Changing a nanobody against a bacterial HMA domain-containing protein

The target, a bacterial HMA domain-containing protein: MPEITVKGMSCGHCVAAMTKAMASLPGVSGVQVDLGSGRVSYECAAPIPKEDLDRVVKAAGFELAGA

The starting nanobody, numbered sequentially along its chain: QVQLQESGGGLVAAGGSLRLSCAASGNSISIYGVGWYRQAPGKERELVASIDTDGDTHYADSVKGRFTISRDNAKNTVYLAMASLKPEDTAVYYCAANELRKKGTTYRADELKFYWGQGTQVTVSS

A model of the two together, with the target as the first chain:
Amino acid sequence: MPEITVKGMSCGHCVAAMTKAMASLPGVSGVQVDLGSGRVSYECAAPIPKEDLDRVVKAAGFELAGA
Amino acid sequence: QVQLQESGGGLVAAGGSLRLSCAASGNSISIYGVGWYRQAPGKERELVASIDTDGDTHYADSVKGRFTISRDNAKNTVYLAMASLKPEDTAVYYCAANELRKKGTTYRADELKFYWGQGTQVTVSS
């Protein structure tokens, strides 16, 4: 199960925003967010390039860890 | 169940400032994370800023450095101070409250319940 770590999420509004950002990527579904650790897990039909993940995370106002 | 009422919208020239208010009734705003959203014509509603129960804030990249969210639990109100306004900030602005329960460590967005205000129009002229 693919997983990224995201900085800057603190509440349910952040969960909703992050989910919407990930769903904009083709083939992404099943987004789950752990607010404590910043882990975001998802299902995808094909691997998502890191630059696409970074782009959508930054557009939502968060930061991809290890970028 | 909380009810929310936005105010403070209006017409402002580019480069100007406005402060929006989100007044809560029916429950204390202190138990909710609060977000400000906006929806421009023909676009989806987007989160622009949020503040949790501990005062931690988040901003969309498009408004960082220009918008400030704050809460005043004694007045049962959350504010959005908007500075350096641009025509692309023109939208209806909504506040929303979410009571995030801390059971478990992961969340799906469809498990969250939001309470919405009716919106206030902000128009930024060039």
């Amino acid at each position: 199960m693919p997983e990224i770590t995201v900085k800057g999420m603190s509440c349910g509004h952040c969960v909703a925003a992050m989910t919407k950002a990930m769903a904009s990527l083709p083939g992404v579904s099943g987004v789950q967010v752990d607010l404590g650790s910043g882990r975001v897990s998802y299902e995808c039909a094909a691997p998502i390039p890191k630059e696409d993940l970074d782009r959508v995370v930054k557009a939502a106002g968060f930061e991809l860890a290890g970028a | 169940q909380v009810q929310l009422q936005e105010s403070g919208g209006g017409l402002v020239a580019a480069g100007g400032s406005l402060r929006l208010s989100c007044a809560a009734s029916g429950n204390s705003i202190s138990i909710y994370g609060v977000g400000w959203y906006r929806q421009a014509p023909g676009k989806e509603r987007e989160l622009v800023a949020s503040i949790d129960t501990d005062g931690d804030t988040h901003y969309a990249d498009s408004v960082k450095g220009r918008f400030t969210i704050s809460r005043d639990n004694a007045k049962n109100t959350v504010y959005l101070a908007m500075a350096s306004l641009k025509p692309e900030d023109t939208a209806v602005y909504y506040c929303a409250a979410n009571e995030l329960r801390k059971k478990g460590t992961t969340y799906r967005a469809d498990e969250l319940k939001f309470y919405w205000g009716q919106g206030t129009q902000v128009t930024v002229s060039s």

All structures and rankings here come from computation, and none has been measured in the laboratory.

What does G35A do in the nanobody's CDR1? The mutant ranks lower than the starting design, which remains the reference. The backbone of G35 hydrogen-bonds to the target's H13, while the alanine version has no reliable predicted pose. Even a methyl group may crowd this histidine.

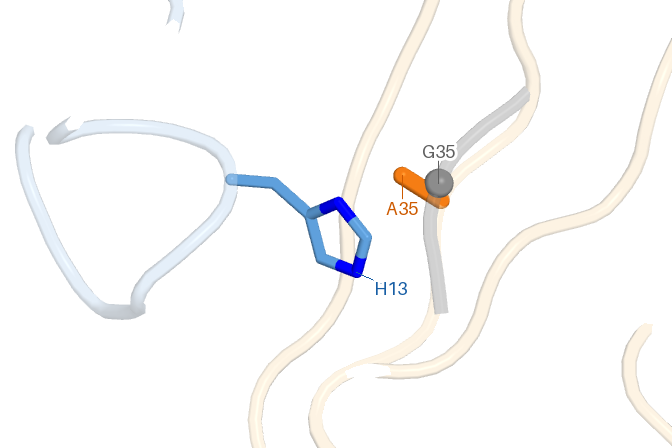
G35A beside target H13, with the old side chain in gray, the new one in orange and target residues in blue. Throughout, dashed lines are the polar contacts of just the one model drawn; the text counts only contacts that most of the models share.

How does H58Y in CDR2 fare? It ranks lower. Like the histidine, tyrosine rests against the target's C14, G61 and F62 and hydrogen-bonds to the backbone of A60. However, the nanobody's K64 loses its hydrogen bond and packing with target G61, so the larger ring may disturb the neighboring fit.

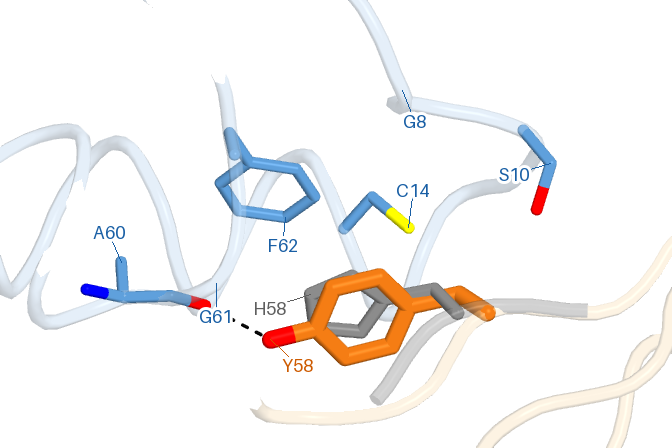
H58Y with target C14, A60, G61 and F62.

What happens with T105H/F114L, both in CDR3? This mutant ranks far lower. T105 only grazes the target's V33, D34 and L35, whereas F114 lies against G12 and H13. The mutant cannot be placed with confidence. Losing the aromatic ring is a plausible cause, but the pairing leaves that open.

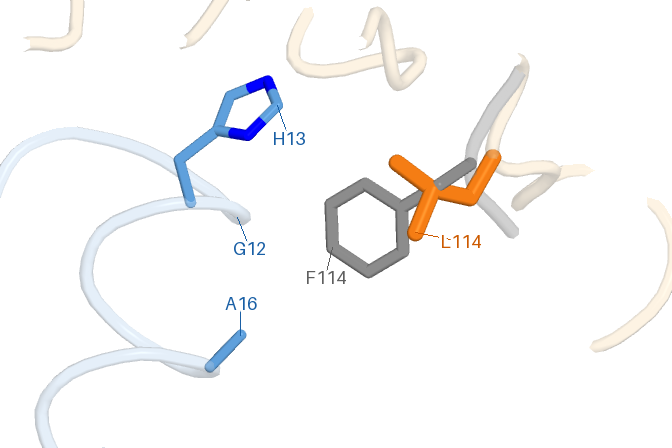
F114L laid onto the reference pose, with target G12, H13 and A16.

And V34I/N98P, spanning CDR1 and CDR3? The pair falls far below the reference. V34 has marginal contact with the target's H13, and N98 packs against it. No dependable pose emerges. Proline restricts the backbone and could distort CDR3, though the bulkier isoleucine may also contribute.

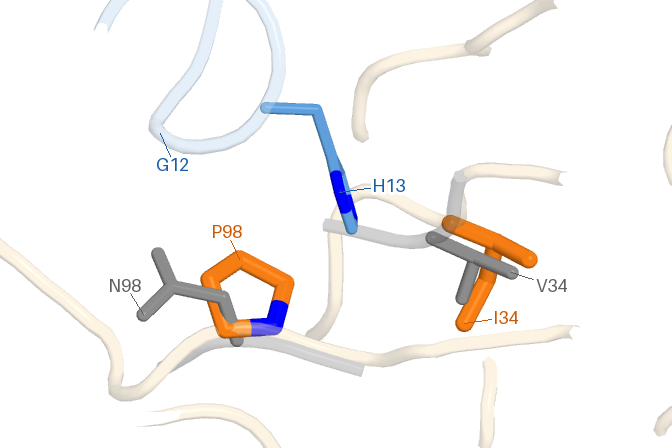
V34I/N98P near target G12 and H13.

What is the effect of G33R in CDR1? It ranks far lower. G33 also offers a backbone hydrogen bond to the target's H13, and with arginine the model settles on no clear arrangement. Such a long, charged side chain probably cannot fit beside the start of the target's helix.

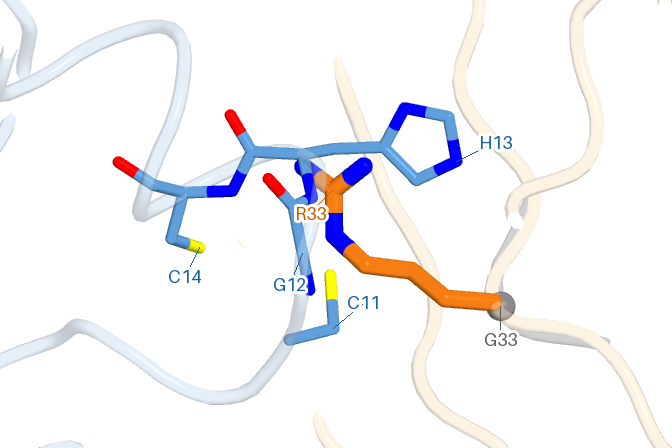
G33R laid onto the reference pose, with target C11, G12, H13 and C14.

Where does G35L/F114R land? Far lower than the reference. Both the CDR1 glycine and the CDR3 phenylalanine contact the target's H13, and the mutant's pose is uncertain. Leucine adds bulk where alanine already ranks lower, and arginine puts a charge in place of a packing ring. Either could be responsible.

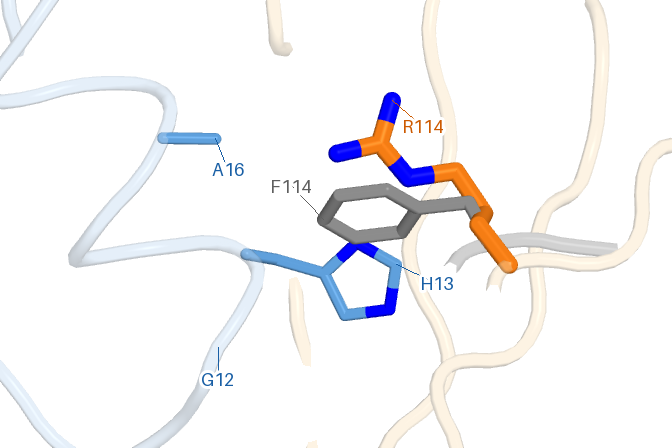
F114R laid onto the reference pose, with target G12, H13 and A16.

What about D52E in CDR2? It ranks about level, and the reference stays. Aspartate touches the target's loop at S10, while the longer glutamate touches C11 instead, and the nanobody's K64 stops packing against target G61. This spot seems to accommodate either acid.

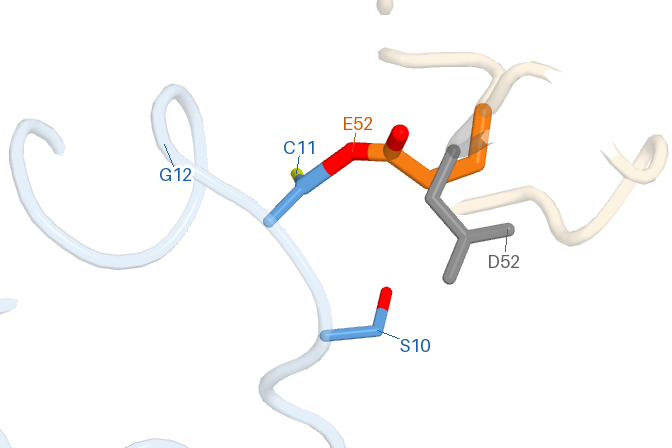
D52E with target S10, C11 and G12.

How does F114V do alone? It ranks far lower. The phenylalanine covers the target's G12 and H13, and valine yields no trustworthy pose. This isolates position 114 and suggests that hydrophobicity is not enough. Glycine leaves a flat patch on the target's helix, which a broad ring can cover and a short, branched side chain probably cannot.

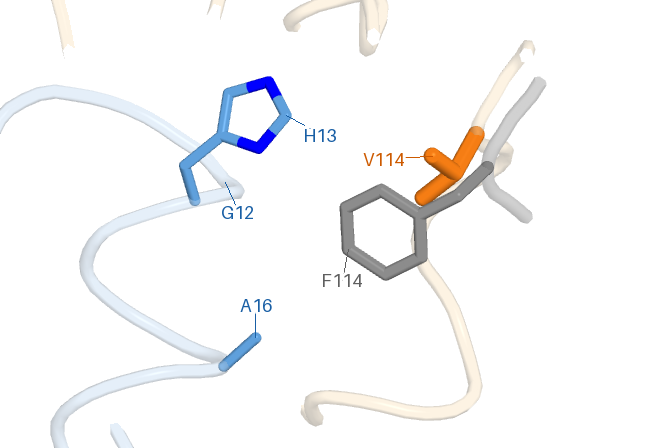
F114V with target G12, H13 and A16.

What follows from A109Q in CDR3? The ranking drops sharply. A109 sits against T19 on the target's helix, and the glutamine mutant has no convincing placement. The gap there may be too tight for a longer, polar side chain.

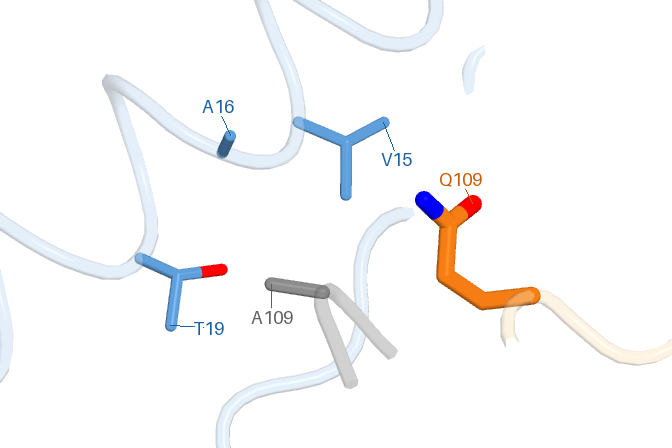
A109Q laid onto the reference pose, with target V15, A16 and T19.

How does L112N, further along CDR3, compare? It too ranks far lower. Leucine packs against the target's G12 and V15, and with asparagine the complex is no longer modelled confidently. An amide is likely a poor partner for this nonpolar surface.

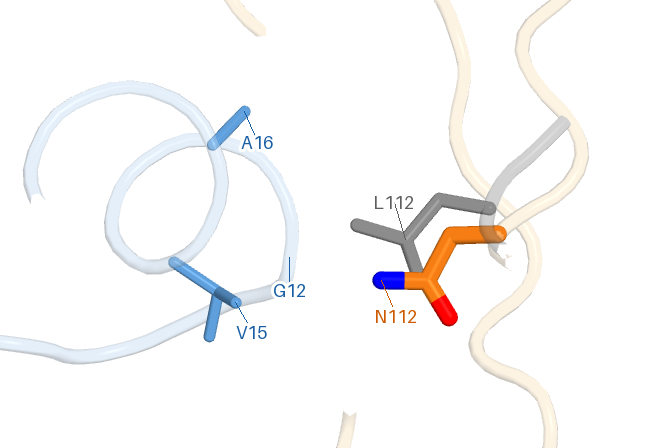
L112N with target G12, V15 and A16.

What comes of D56G/N98D, in CDR2 and CDR3? The mutant ranks higher and becomes the reference, carrying both changes forward. D56 only brushes the target's S10, and glycine makes no lasting contact. D98 keeps the asparagine's packing against target H13 and adds a hydrogen bond to the backbone of G12. A carboxylate can suit the free backbone NH groups at the start of a helix, but neither change is tested alone, so the credit cannot be assigned.

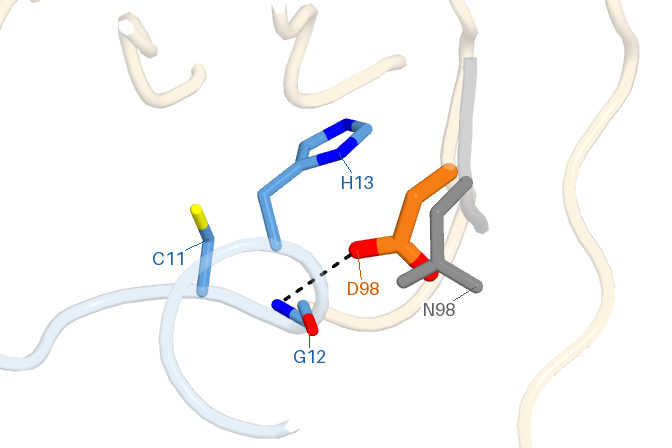
N98D with target C11, G12 and H13.

What does L100N in CDR3 do on that background? It ranks higher and is kept in the new reference. By now L100 scarcely reaches the target's C11 and G12, and asparagine has no stable contact. The nanobody's D98 also loses its hydrogen bond to G12, so the contacts do not explain the gain. A polar residue may simply suit a position facing water.

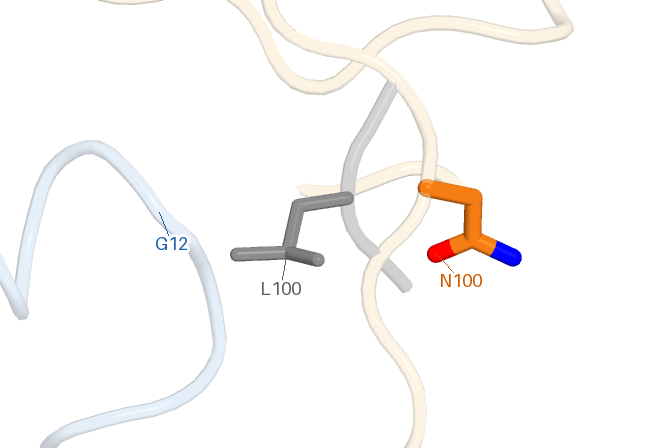
L100N near target G12.

How does G35L/T106R turn out? It ranks far lower. Alongside the G35 backbone bond to target H13, the reference has CDR3's T106 lying against Q32 and V33 on a target strand. The mutant lacks a reliable pose. Every replacement of G35 so far accompanies a fall, so the arginine cannot be judged separately.

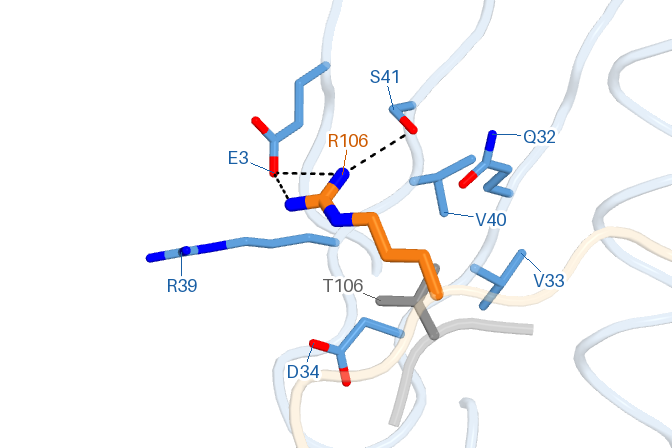
T106R with target Q32, V33 and D34.

What is the result of R108Q/L112D in CDR3? The pair ranks far lower. Glutamine keeps the arginine's contact with target Q32, but aspartate gives up the leucine's packing on G12 and V15. The interface also shifts. The nanobody's A109 gains contact with V15 and A16, and its E111 replaces E44 in the salt bridge to target K20. Its D52 and D61 lose their hydrogen bonds to target S10 and A59, respectively. Given L112N, the lost leucine is the likelier cause, though it is not isolated here.

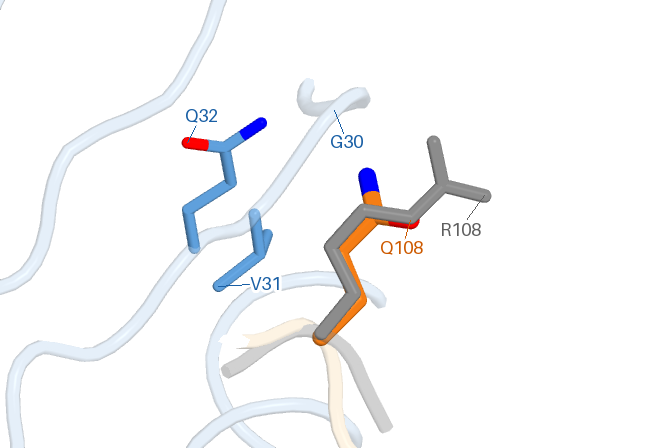
R108Q with target G30, V31 and Q32.

And G35A/Y107G? This combination ranks far lower. In CDR3, Y107 packs against the target's V15 and L35 and forms a backbone-to-backbone hydrogen bond with V33, while G35 bonds to H13. No clear pose is predicted for the mutant. Glycine removes the ring and may loosen the loop, but G35A already ranks lower alone, so the tyrosine's share is uncertain.

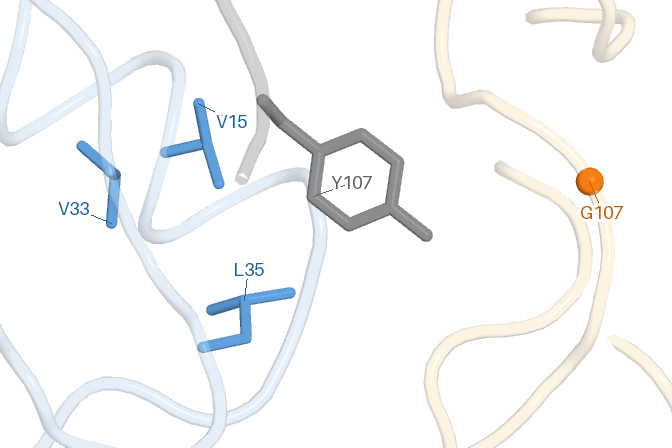
Y107G laid onto the reference pose, with target V15, V33 and L35.

What does G33A do in CDR1? It ranks higher and becomes the reference. Alanine preserves the backbone hydrogen bond to target H13 and adds packing against C11, although the nanobody's T106 loses contact with target V33. Taken with G33R, this suggests a small space that a methyl group fills and an arginine overflows.

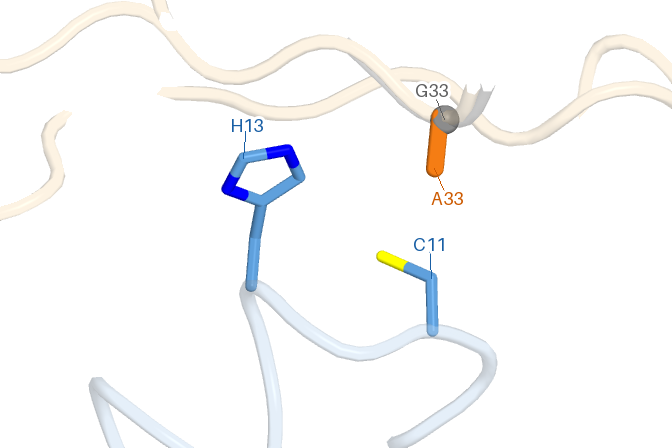
G33A with target C11 and H13.

Which design ranks highest overall? The one carrying G33A/D56G/N98D/L100N, which ranks far higher than the start and has a confidently predicted interface.

Its sequence is: QVQLQESGGGLVAAGGSLRLSCAASGNSISIYAVGWYRQAPGKERELVASIDTDGGTHYADSVKGRFTISRDNAKNTVYLAMASLKPEDTAVYYCAADENRKKGTTYRADELKFYWGQGTQVTVSS

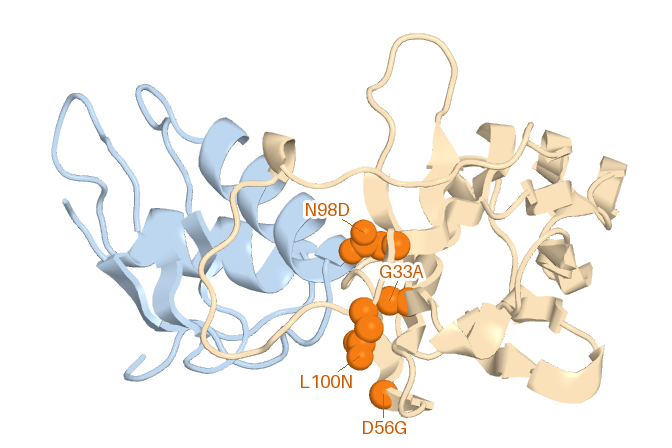
The final complex, with the target in pale blue, the nanobody in pale orange and side chains that differ from the start as orange spheres.

What, then, does this target want from a binder? The predictions favor a close fit around its H13. The nanobody hydrogen-bonds to that histidine through the backbones of A33, G35 and A96 and through Y37, while L47, S50, D98 and F114 pack around it. Glycine is favored at binder position 35 and alanine at 33.

Along the target's helix, the predictions favor the broad ring of F114 and the nonpolar L112 over G12 and V15, with the small A109 against T19. The nanobody's Y107 links that helix to the strand at target V33. On the other side, its H58, preferred over tyrosine, joins D61 and K64 in contacting the target's A59 to F62, and its E44 pairs with target K20. Most of these supporting residues are never changed alone, so their roles are inferred from the modelled structure.

Away from the core, asparagine is favored over leucine at binder position 100, either acid serves at 52, and G56 and D98 are supported only as a pair. The predictions argue against any side chain at binder position 35, bulky ones at 33 or 109, polar ones at 112, and the loss of the ring at 114.